Biochemist: An aspartate sits in a loop of this target, and the starting antibody model engages both its charge and its backbone. The protein is an XRE family transcriptional regulator from Pseudomonadota, and the binder is an Fv.

Target: MPYTEFQRLIGKAGLSIKEFAELLGIKPNSITNYSKQGVVPTHIAVIVALISTMKDEGLDFYPVFEKVKSYSKD

Starting design: VH: QVQLQQSGPRLVRPSQTLSLTCAISGDSVTNSAFSWSWIRQSPSRGLEWLGRTLYFGTWLNEYAVSVKSRITVNPDTSRNQFTLQLNSVTPEDTALYYCARSPLSYKHYNGGYWGQGTLVTVSS VL: QSALTQPASVSGSPGQSITISCTGTSSDGGYISDVTWYQQHPDKAPKVLLYYNNKRPSGVSSRFSGSKSGNTASLTISGLQAEDQADYHCSSRSIRLGFVFGGGTKLTVL

Modelled complex:
């Protein structure tokens, strides 16, 4: 996924880059590195594509992330 | 025909816990199509979302940063209700409190329902 | 206080169109997410007018319309009527703050 498409899908989801990093629990520097490379890793691209698809369908995606976090609290 | 009926004390002393209950009729608190929220409106103005609970394969809670250290929202499936507990209240917590049901999808938007409101005064 | 800025008041005459803005001012540098608009008459709970920026619940007049461009959402009321005199609130989602409301706008119908 090109970085420009990644940015577009993040904005479409109503998130800033910082907010997306926070939602995934990753450092903002990881996303800055995608910008320098011009491409986004496949697993990150799948996540943002799924979020964007949920927004297109009018679904709140936040409960998905909270549920995943609830498994790892151990 | 969904109705949200609020109950709880209208006067709470500073440092005590504010506790309110929202009883649900016409739906279940376990309905995963919706979330169950507490919102307040202060006398000086403004609606403030306080927190929500929802069932999404497990119970999930989210709280506003401004009250996160003092708030608990609990579902009660046996009584089909959800509660607000706000600890260590001050006069700044004086407000009109609402419970509300909110849909998680616009495809099912038939049911933003609000309770009648409860004016809670925090005073000595 | 509020991550969403609304004008404190607007006014209009019957039959006119008015627009109420809702602008994200978050230090998070983020876009406002999908906006919900509420109408609140005195001594009543807020009622949803629009959700997902521009979608109307069943029973809401088509005189109410919404749009969002960049970090600003707008509620437009066409064919203004006396019963439209109310407070209007916007809300959105902040990942950090949760759900947030604007300060509200008092609409006066002259």
């Amino acid at each position: 996924m090109p970085y420009t498409e990644f940015q577009r899908l993040i904005g479409k989801a109503g998130l800033s880059i910082k907010e997306f990093a926070e939602l995934l629990g990753i450092k903002p520097n990881s996303i800055t590195n995608y910008s320098k490379q011009g491409v986004v890793p496949t697993h990150i691209a799948v996540i943002v594509a799924l979020i964007s698809t949920m927004k297109d369908e009018g679904l709140d995606f936040y409960p998905v992330f909270e549920k995943v976090k609830s498994y790892s609290k151990d | 025909q969904v109705q949200l009926q609020q109950s709880g004390p209208r006067l709470v002393r500073p440092s005590q816990t504010l506790s309110l209950t929202c009883a649900i009729s016409g739906d279940s608190v376990t309905n995963s199509a919706f979330s169950w929220s507490w919102i307040r409106q202060s006398p000086s103005r403004g609606l403030e979302w306080l927190g929500r609970t929802l069932y999404f394969g497990t119970w999930l809670n989210e709280y506003a940063v401004s009250v996160k250290s003092r708030i608990t929202v609990n579902p009660d499936t046996s009584r089909n209700q959800f509660t607000l507990q706000l600890n260590s209240v001050t006069p700044e917590d004086t407000a009109l409190y609402y419970c509300a049901r909110s849909p998680l999808s616009y495809k099912h938007y038939n049911g933003g329902y609000w309770g009648q409101g409860t004016l809670v005064t925090v005073s000595s | 206080q509020s991550a969403l800025t609304q004008p404190a008041s607007v006014s209009g005459s019957p039959g006119q169109s008015i627009t109420i803005s809702c602008t994200g001012t978050s230090s998070d540098g983020g876009y406002i997410s999908d906006v919900t608009w509420y109408q609140q008459h005195p001594d009543k709970a807020p009622k949803v007018l629009l959700y997902y920026n521009n979608k109307r619940p069943s029973g809401v007049s088509s005189r109410f319309s919404g749009s969002k461009s960049g970090n600003t959402a707008s509620l437009t009321i066409s064919g203004l009527q006396a019963e439209d005199q109310a407070d209007y609130h916007c809300s959105s989602r902040s990942i950090r703050l949760g759900f947030v409301f604007g300060g509200g706008t008092k609409l006066t119908v002259l």

How should I read the mutants?

Structural biologist: The structures, and whether binding rises or falls, are computed predictions that no measurement confirms. Numbering is sequential along each chain. Antibody residues carry VH or VL, and the others are the target's. Each mutant is built on the running best and compared with it.

Biochemist: What does VH R52Y, in CDR-H2, do?

Structural biologist: It leaves predicted binding about the same. The arginine forms a salt bridge with that aspartate, D60, whereas tyrosine finds no lasting partner. However, VL R93 now pairs with D60, VL R96 pairs with E22, and VL Y31 meets S16, which may compensate. The start remains the running best.

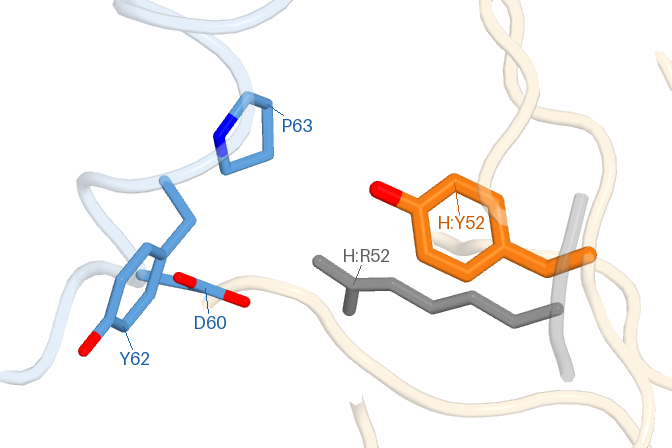
VH R52Y is shown with the old side chain gray, the new one orange, and target residues D60, Y62 and P63 blue. In every panel, a dashed line is a polar contact in that particular model; the discussion ignores those that don't recur across predictions.

Biochemist: And VL G30S, in CDR-L1?

Structural biologist: It comes out level in the prediction and is not kept. Glycine and serine both only graze E19, so the added hydroxyl seems to have little to do. A salt bridge appears between VL R96 and E22 without evident benefit.

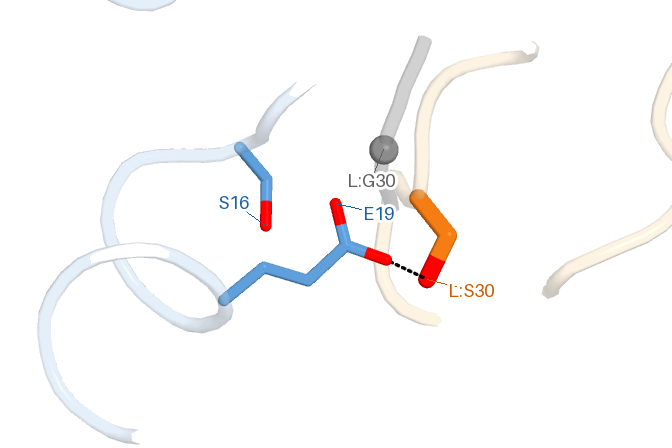
VL G30S is shown beside target S16 and E19.

Biochemist: VL D28K reverses a charge in the same loop. What follows?

Structural biologist: Predicted binding hardly moves, so the aspartate stays. It lies at the fringe of S16, K18 and E19, and lysine settles against nothing. VL Y52 also loses its packing with G58. This position is probably too peripheral for charge to matter much.

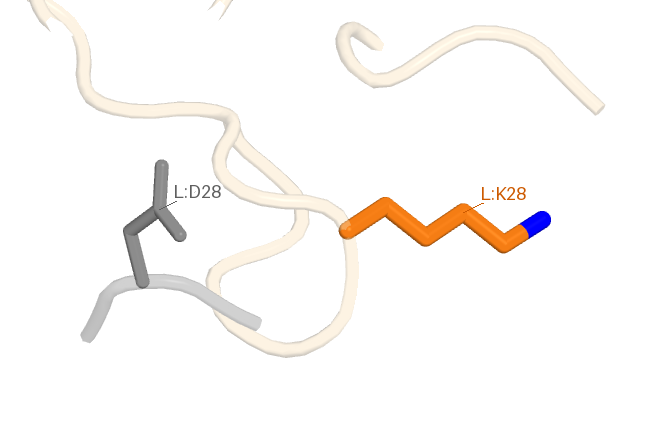
VL D28K is shown with the old binder laid onto the new pose and no target residue near enough to draw.

Biochemist: What about VL I95V, in CDR-L3?

Structural biologist: That substitution is predicted to improve binding and becomes the running best. Valine, one carbon smaller, keeps the isoleucine's contacts with E19, L23 and Y62 and adds a backbone hydrogen bond to E19. Elsewhere, VH T58 meets K67, while VH E62 approaches the like-charged E66. The smaller side chain may let the loop seat more closely against these helical residues.

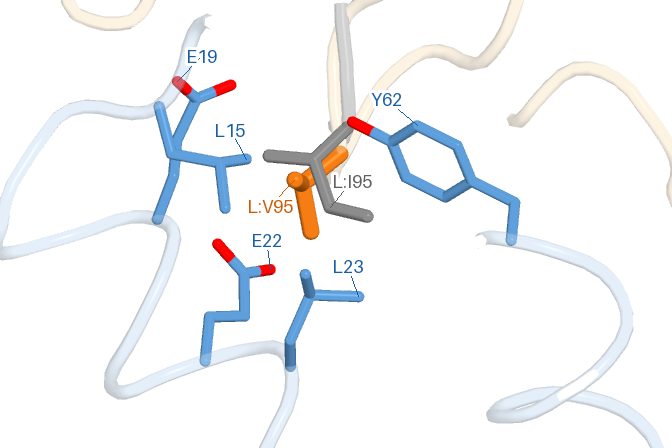
VL I95V is shown among target L15, E19, E22, L23 and Y62.

Biochemist: How does VL Y31G fare, back in CDR-L1?

Structural biologist: It ties with the running best in the prediction and is set aside. The tyrosine hydrogen-bonds to the G11 backbone and rests against G14 and L15. Glycine gives all that up, which suggests that those contacts bring little net gain.

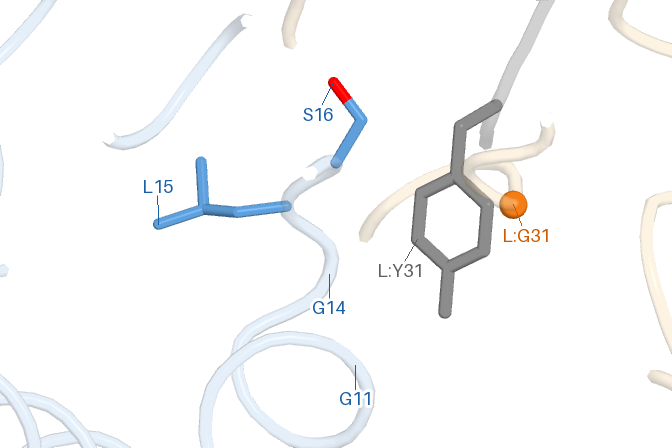
VL Y31G is shown with target G11, G14, L15 and S16.

Biochemist: And serine there, VL Y31S?

Structural biologist: Again there is no appreciable change in predicted binding. Serine trades the tyrosine's contacts with G11, G14 and L15 for a hydrogen bond to E19, apparently an even exchange. The running best keeps its tyrosine.

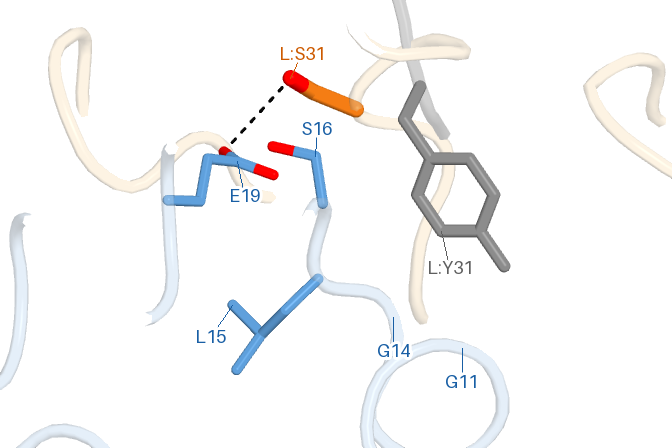
VL Y31S is shown with target G11, G14, L15, S16 and E19.

Biochemist: What happens with VH N61F, in CDR-H2?

Structural biologist: The prediction is a draw, and asparagine stays. Either side chain merely brushes E66, so the ring finds little surface to bury. VH K107 gains packing with E57, while VH Y106 loses it with G58 and VL Y31 with G14.

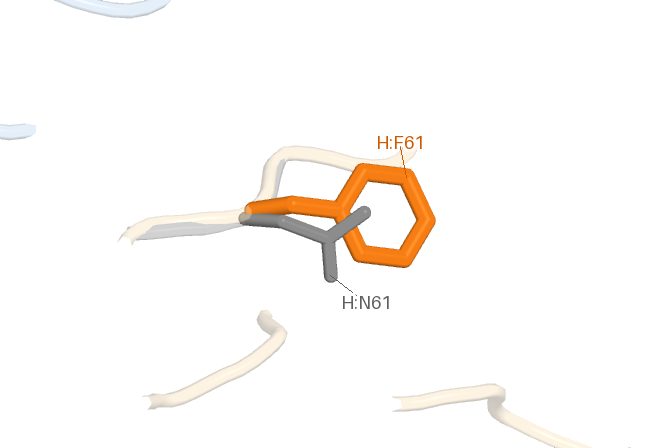
VH N61F is shown with no target residue close enough to draw.

Biochemist: VH F56Y adds a hydroxyl in that loop. What is the effect?

Structural biologist: It is predicted to be neutral and is not carried forward. Both rings lie against P63 and V64, and the backbone hydrogen bond to K67 persists. Tyrosine loses the packing with K67, and its hydroxyl gains no partner.

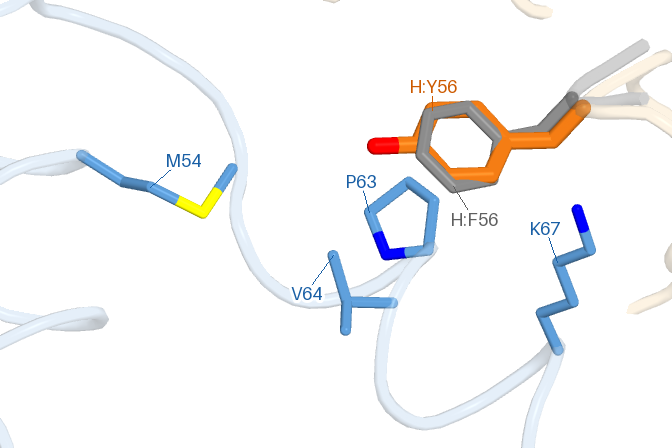
VH F56Y is shown with the target's M54, P63, V64 and K67.

Biochemist: And VH L60Y, also in CDR-H2?

Structural biologist: It comes out far behind in the prediction and is dropped. Leucine fits against P63, E66 and K67 on a target helix, but tyrosine no longer reaches P63. VH F56 also loses its backbone hydrogen bond to K67, and VH T58 its contact there. The bulky ring plausibly pushes the loop out of position.

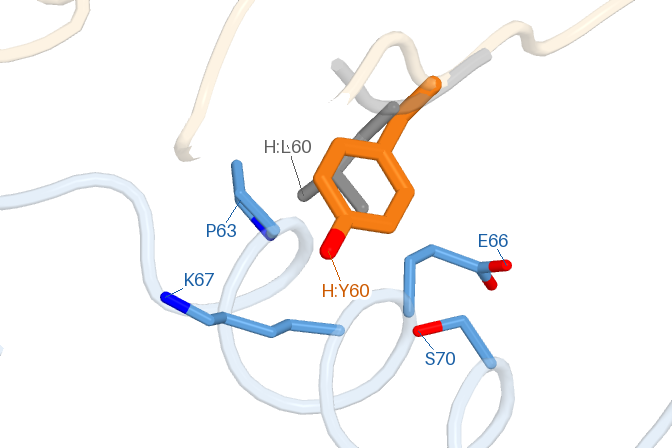
VH L60Y is shown against target P63, E66, K67 and S70.

Biochemist: What of its neighbor, VH L54M?

Structural biologist: This mutant comes out ahead in the prediction, so the substitution joins VL I95V in the running best. Methionine covers P63, as leucine does. VH E62 gains packing with E66, while VH F56 loses it with K67. A flexible, unbranched chain may fit the proline ring better, though the contacts alone don't explain the gain.

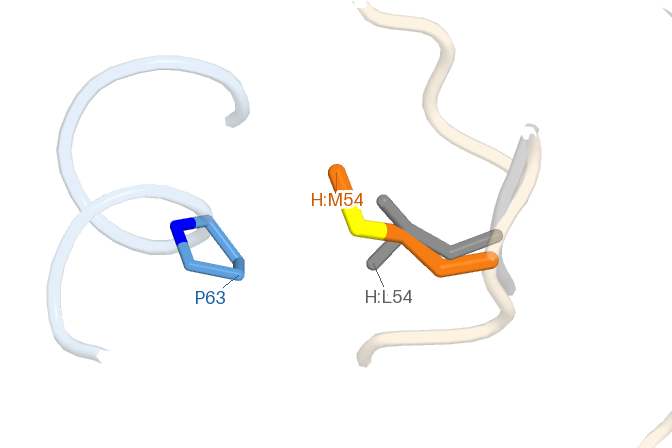
VH L54M is shown beside target P63.

Biochemist: In CDR-H3, what does VH L104F do?

Structural biologist: It is predicted to impair binding greatly, so leucine stays. Both residues lie against D60 and form a main-chain hydrogen bond with it, and phenylalanine also touches P63. VL R96 pairs with E22 but comes near the like-charged K18. The ring may crowd the site, but these contacts don't account for so large a loss.

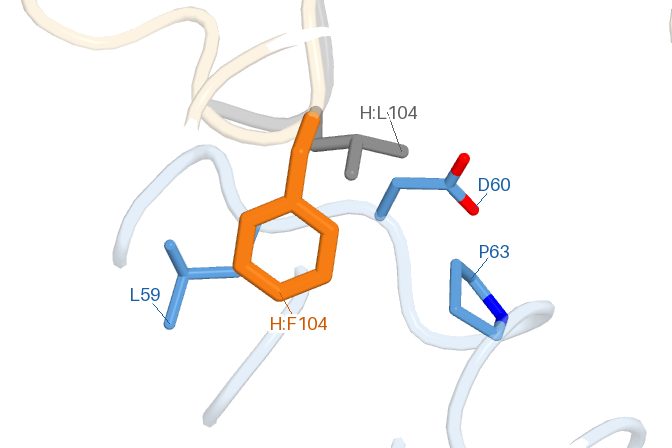
VH L104F is shown with target L59, D60 and P63.

Biochemist: How about VL R93W, in CDR-L3?

Structural biologist: The prediction puts it far behind, and it is discarded. Arginine lies against Y62, an aromatic ring that can suit its long chain and flat, charged tip. With tryptophan, the antibody cannot be placed reliably, so its new contacts are unknown.

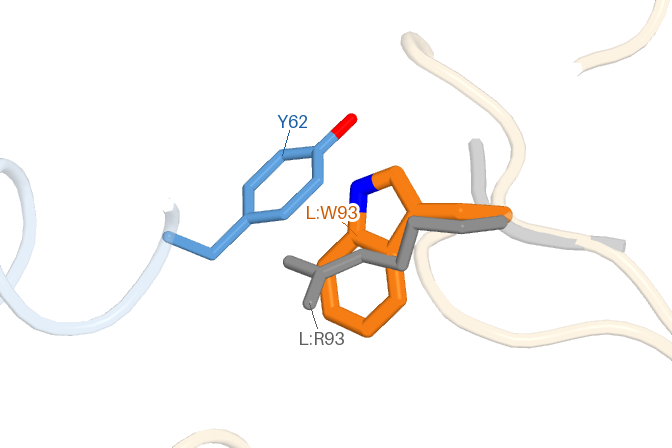
VL R93W is shown near target Y62, with the mutant laid onto the earlier design's pose.

Biochemist: Returning to CDR-H2, what about VH R52G?

Structural biologist: Glycine is predicted to impair binding severely, and arginine stays. The D60 salt bridge disappears, as do the packing of VH E62 with E66 and VL Y52 with G58, and the VL V95 hydrogen bond to E19. Tyrosine is tolerated here in the starting design, where VL R93 takes over D60. So the loss may reflect missing bulk, an aspartate left unpaired, or both.

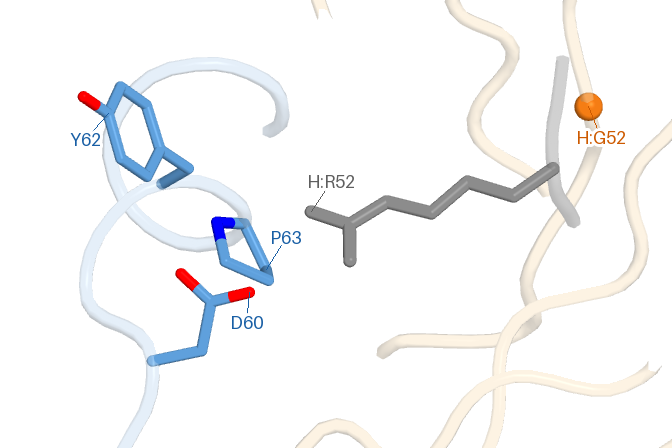
VH R52G is shown with target D60, Y62 and P63.

Biochemist: What does VL D34L do in CDR-L1?

Structural biologist: It falls far behind in the prediction and is not kept. Aspartate forms a salt bridge with K55, whereas leucine touches the lysine without balancing its charge, a likely cost. VL Y31 also loses its hydrogen bond to G11 and its contacts with L15 and S16.

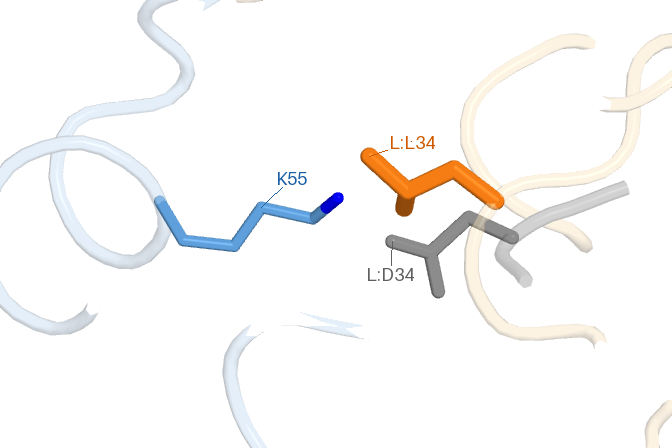
VL D34L is shown beside target K55.

Biochemist: And VL R93I, in CDR-L3?

Structural biologist: Isoleucine is predicted to impair binding sharply, leaving the running best unchanged. The arginine that rests on Y62 is gone, and no trustworthy pose emerges. Since neither an aromatic nor an aliphatic replacement serves, hydrophobicity alone seems insufficient, and arginine's charge or reach may matter.

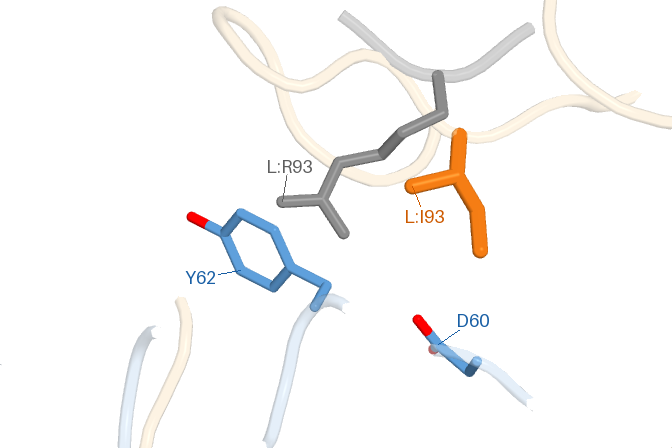
VL R93I is shown with target D60 and Y62.

Biochemist: How does VL Y31F fare in CDR-L1?

Structural biologist: It is predicted to improve binding and becomes the running best. The hydrogen bond to G11 goes with the hydroxyl, but the ring stays against G14, L15 and S16. VL S33 gains a hydrogen bond to the G14 backbone, and VL Y52 loses its packing with G58. Given the ties for glycine and serine in an earlier background, perhaps the ring helps while tyrosine's hydroxyl carries an offsetting cost.

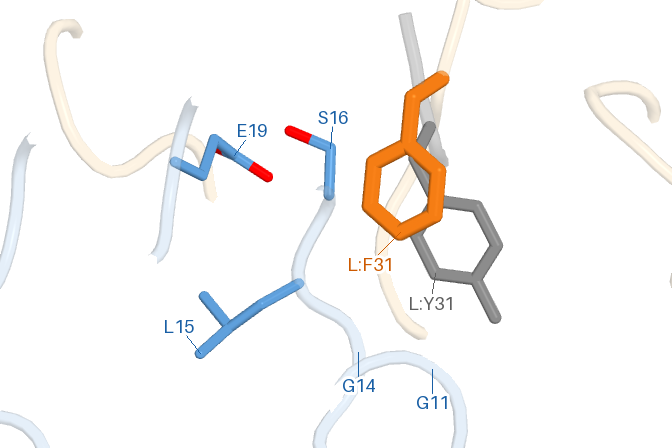
VL Y31F is shown with target G11, G14, L15, S16 and E19.

Biochemist: What about VL S94D, in CDR-L3?

Structural biologist: It comes out behind in the prediction, so serine stays. Serine only skims E19 and Y62, whereas aspartate places a negative charge near E19, probably causing repulsion. VL S33 also loses its packing with G14.

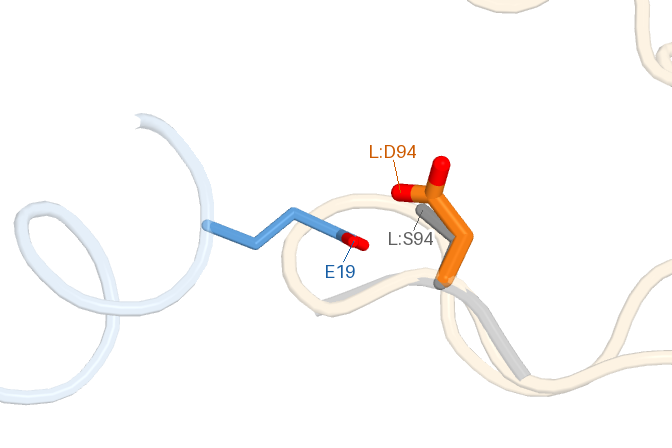
VL S94D is shown beside target E19.

Biochemist: Which design is best overall?

Structural biologist: The one carrying VH L54M, VL Y31F and VL I95V. It comes out far ahead of the start in the prediction, and its interface is modelled with confidence.

Final design: VH: QVQLQQSGPRLVRPSQTLSLTCAISGDSVTNSAFSWSWIRQSPSRGLEWLGRTMYFGTWLNEYAVSVKSRITVNPDTSRNQFTLQLNSVTPEDTALYYCARSPLSYKHYNGGYWGQGTLVTVSS VL: QSALTQPASVSGSPGQSITISCTGTSSDGGFISDVTWYQQHPDKAPKVLLYYNNKRPSGVSSRFSGSKSGNTASLTISGLQAEDQADYHCSSRSVRLGFVFGGGTKLTVL

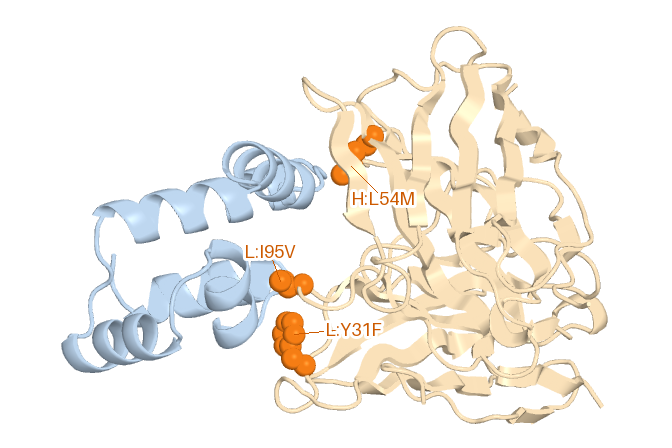
The whole final complex is shown with the target pale blue, the binder pale orange, and side chains that differ from the start as orange spheres.

Biochemist: So what does this target want from a binder?

Structural biologist: Around its D60 loop, the predictions favor complementary charges and backbone pairing. VH R52 meets D60, VL D34 meets K55, and VH K107 meets E57, while the main chains of VH L104 and VH Y106 bond to D60 and G58. Support for VH Y106 and VH K107 comes from modelled contacts only, as neither is varied.

On the helix from Y62 to K67, they favor closely fitted side chains: methionine at VH 54, leucine at VH 60 and an aromatic ring at VH 56 around P63, with arginine at VL 93 against Y62. Toward the target's N-terminus, they prefer a compact valine at VL 95 beside E19 and L23, and phenylalanine at VL 31 over G14 to S16.

They disfavor large rings at VH 60 and VH 104, glycine at VH 52, hydrophobic replacements for VL D34 or VL R93, and a negative charge at VL 94 next to E19.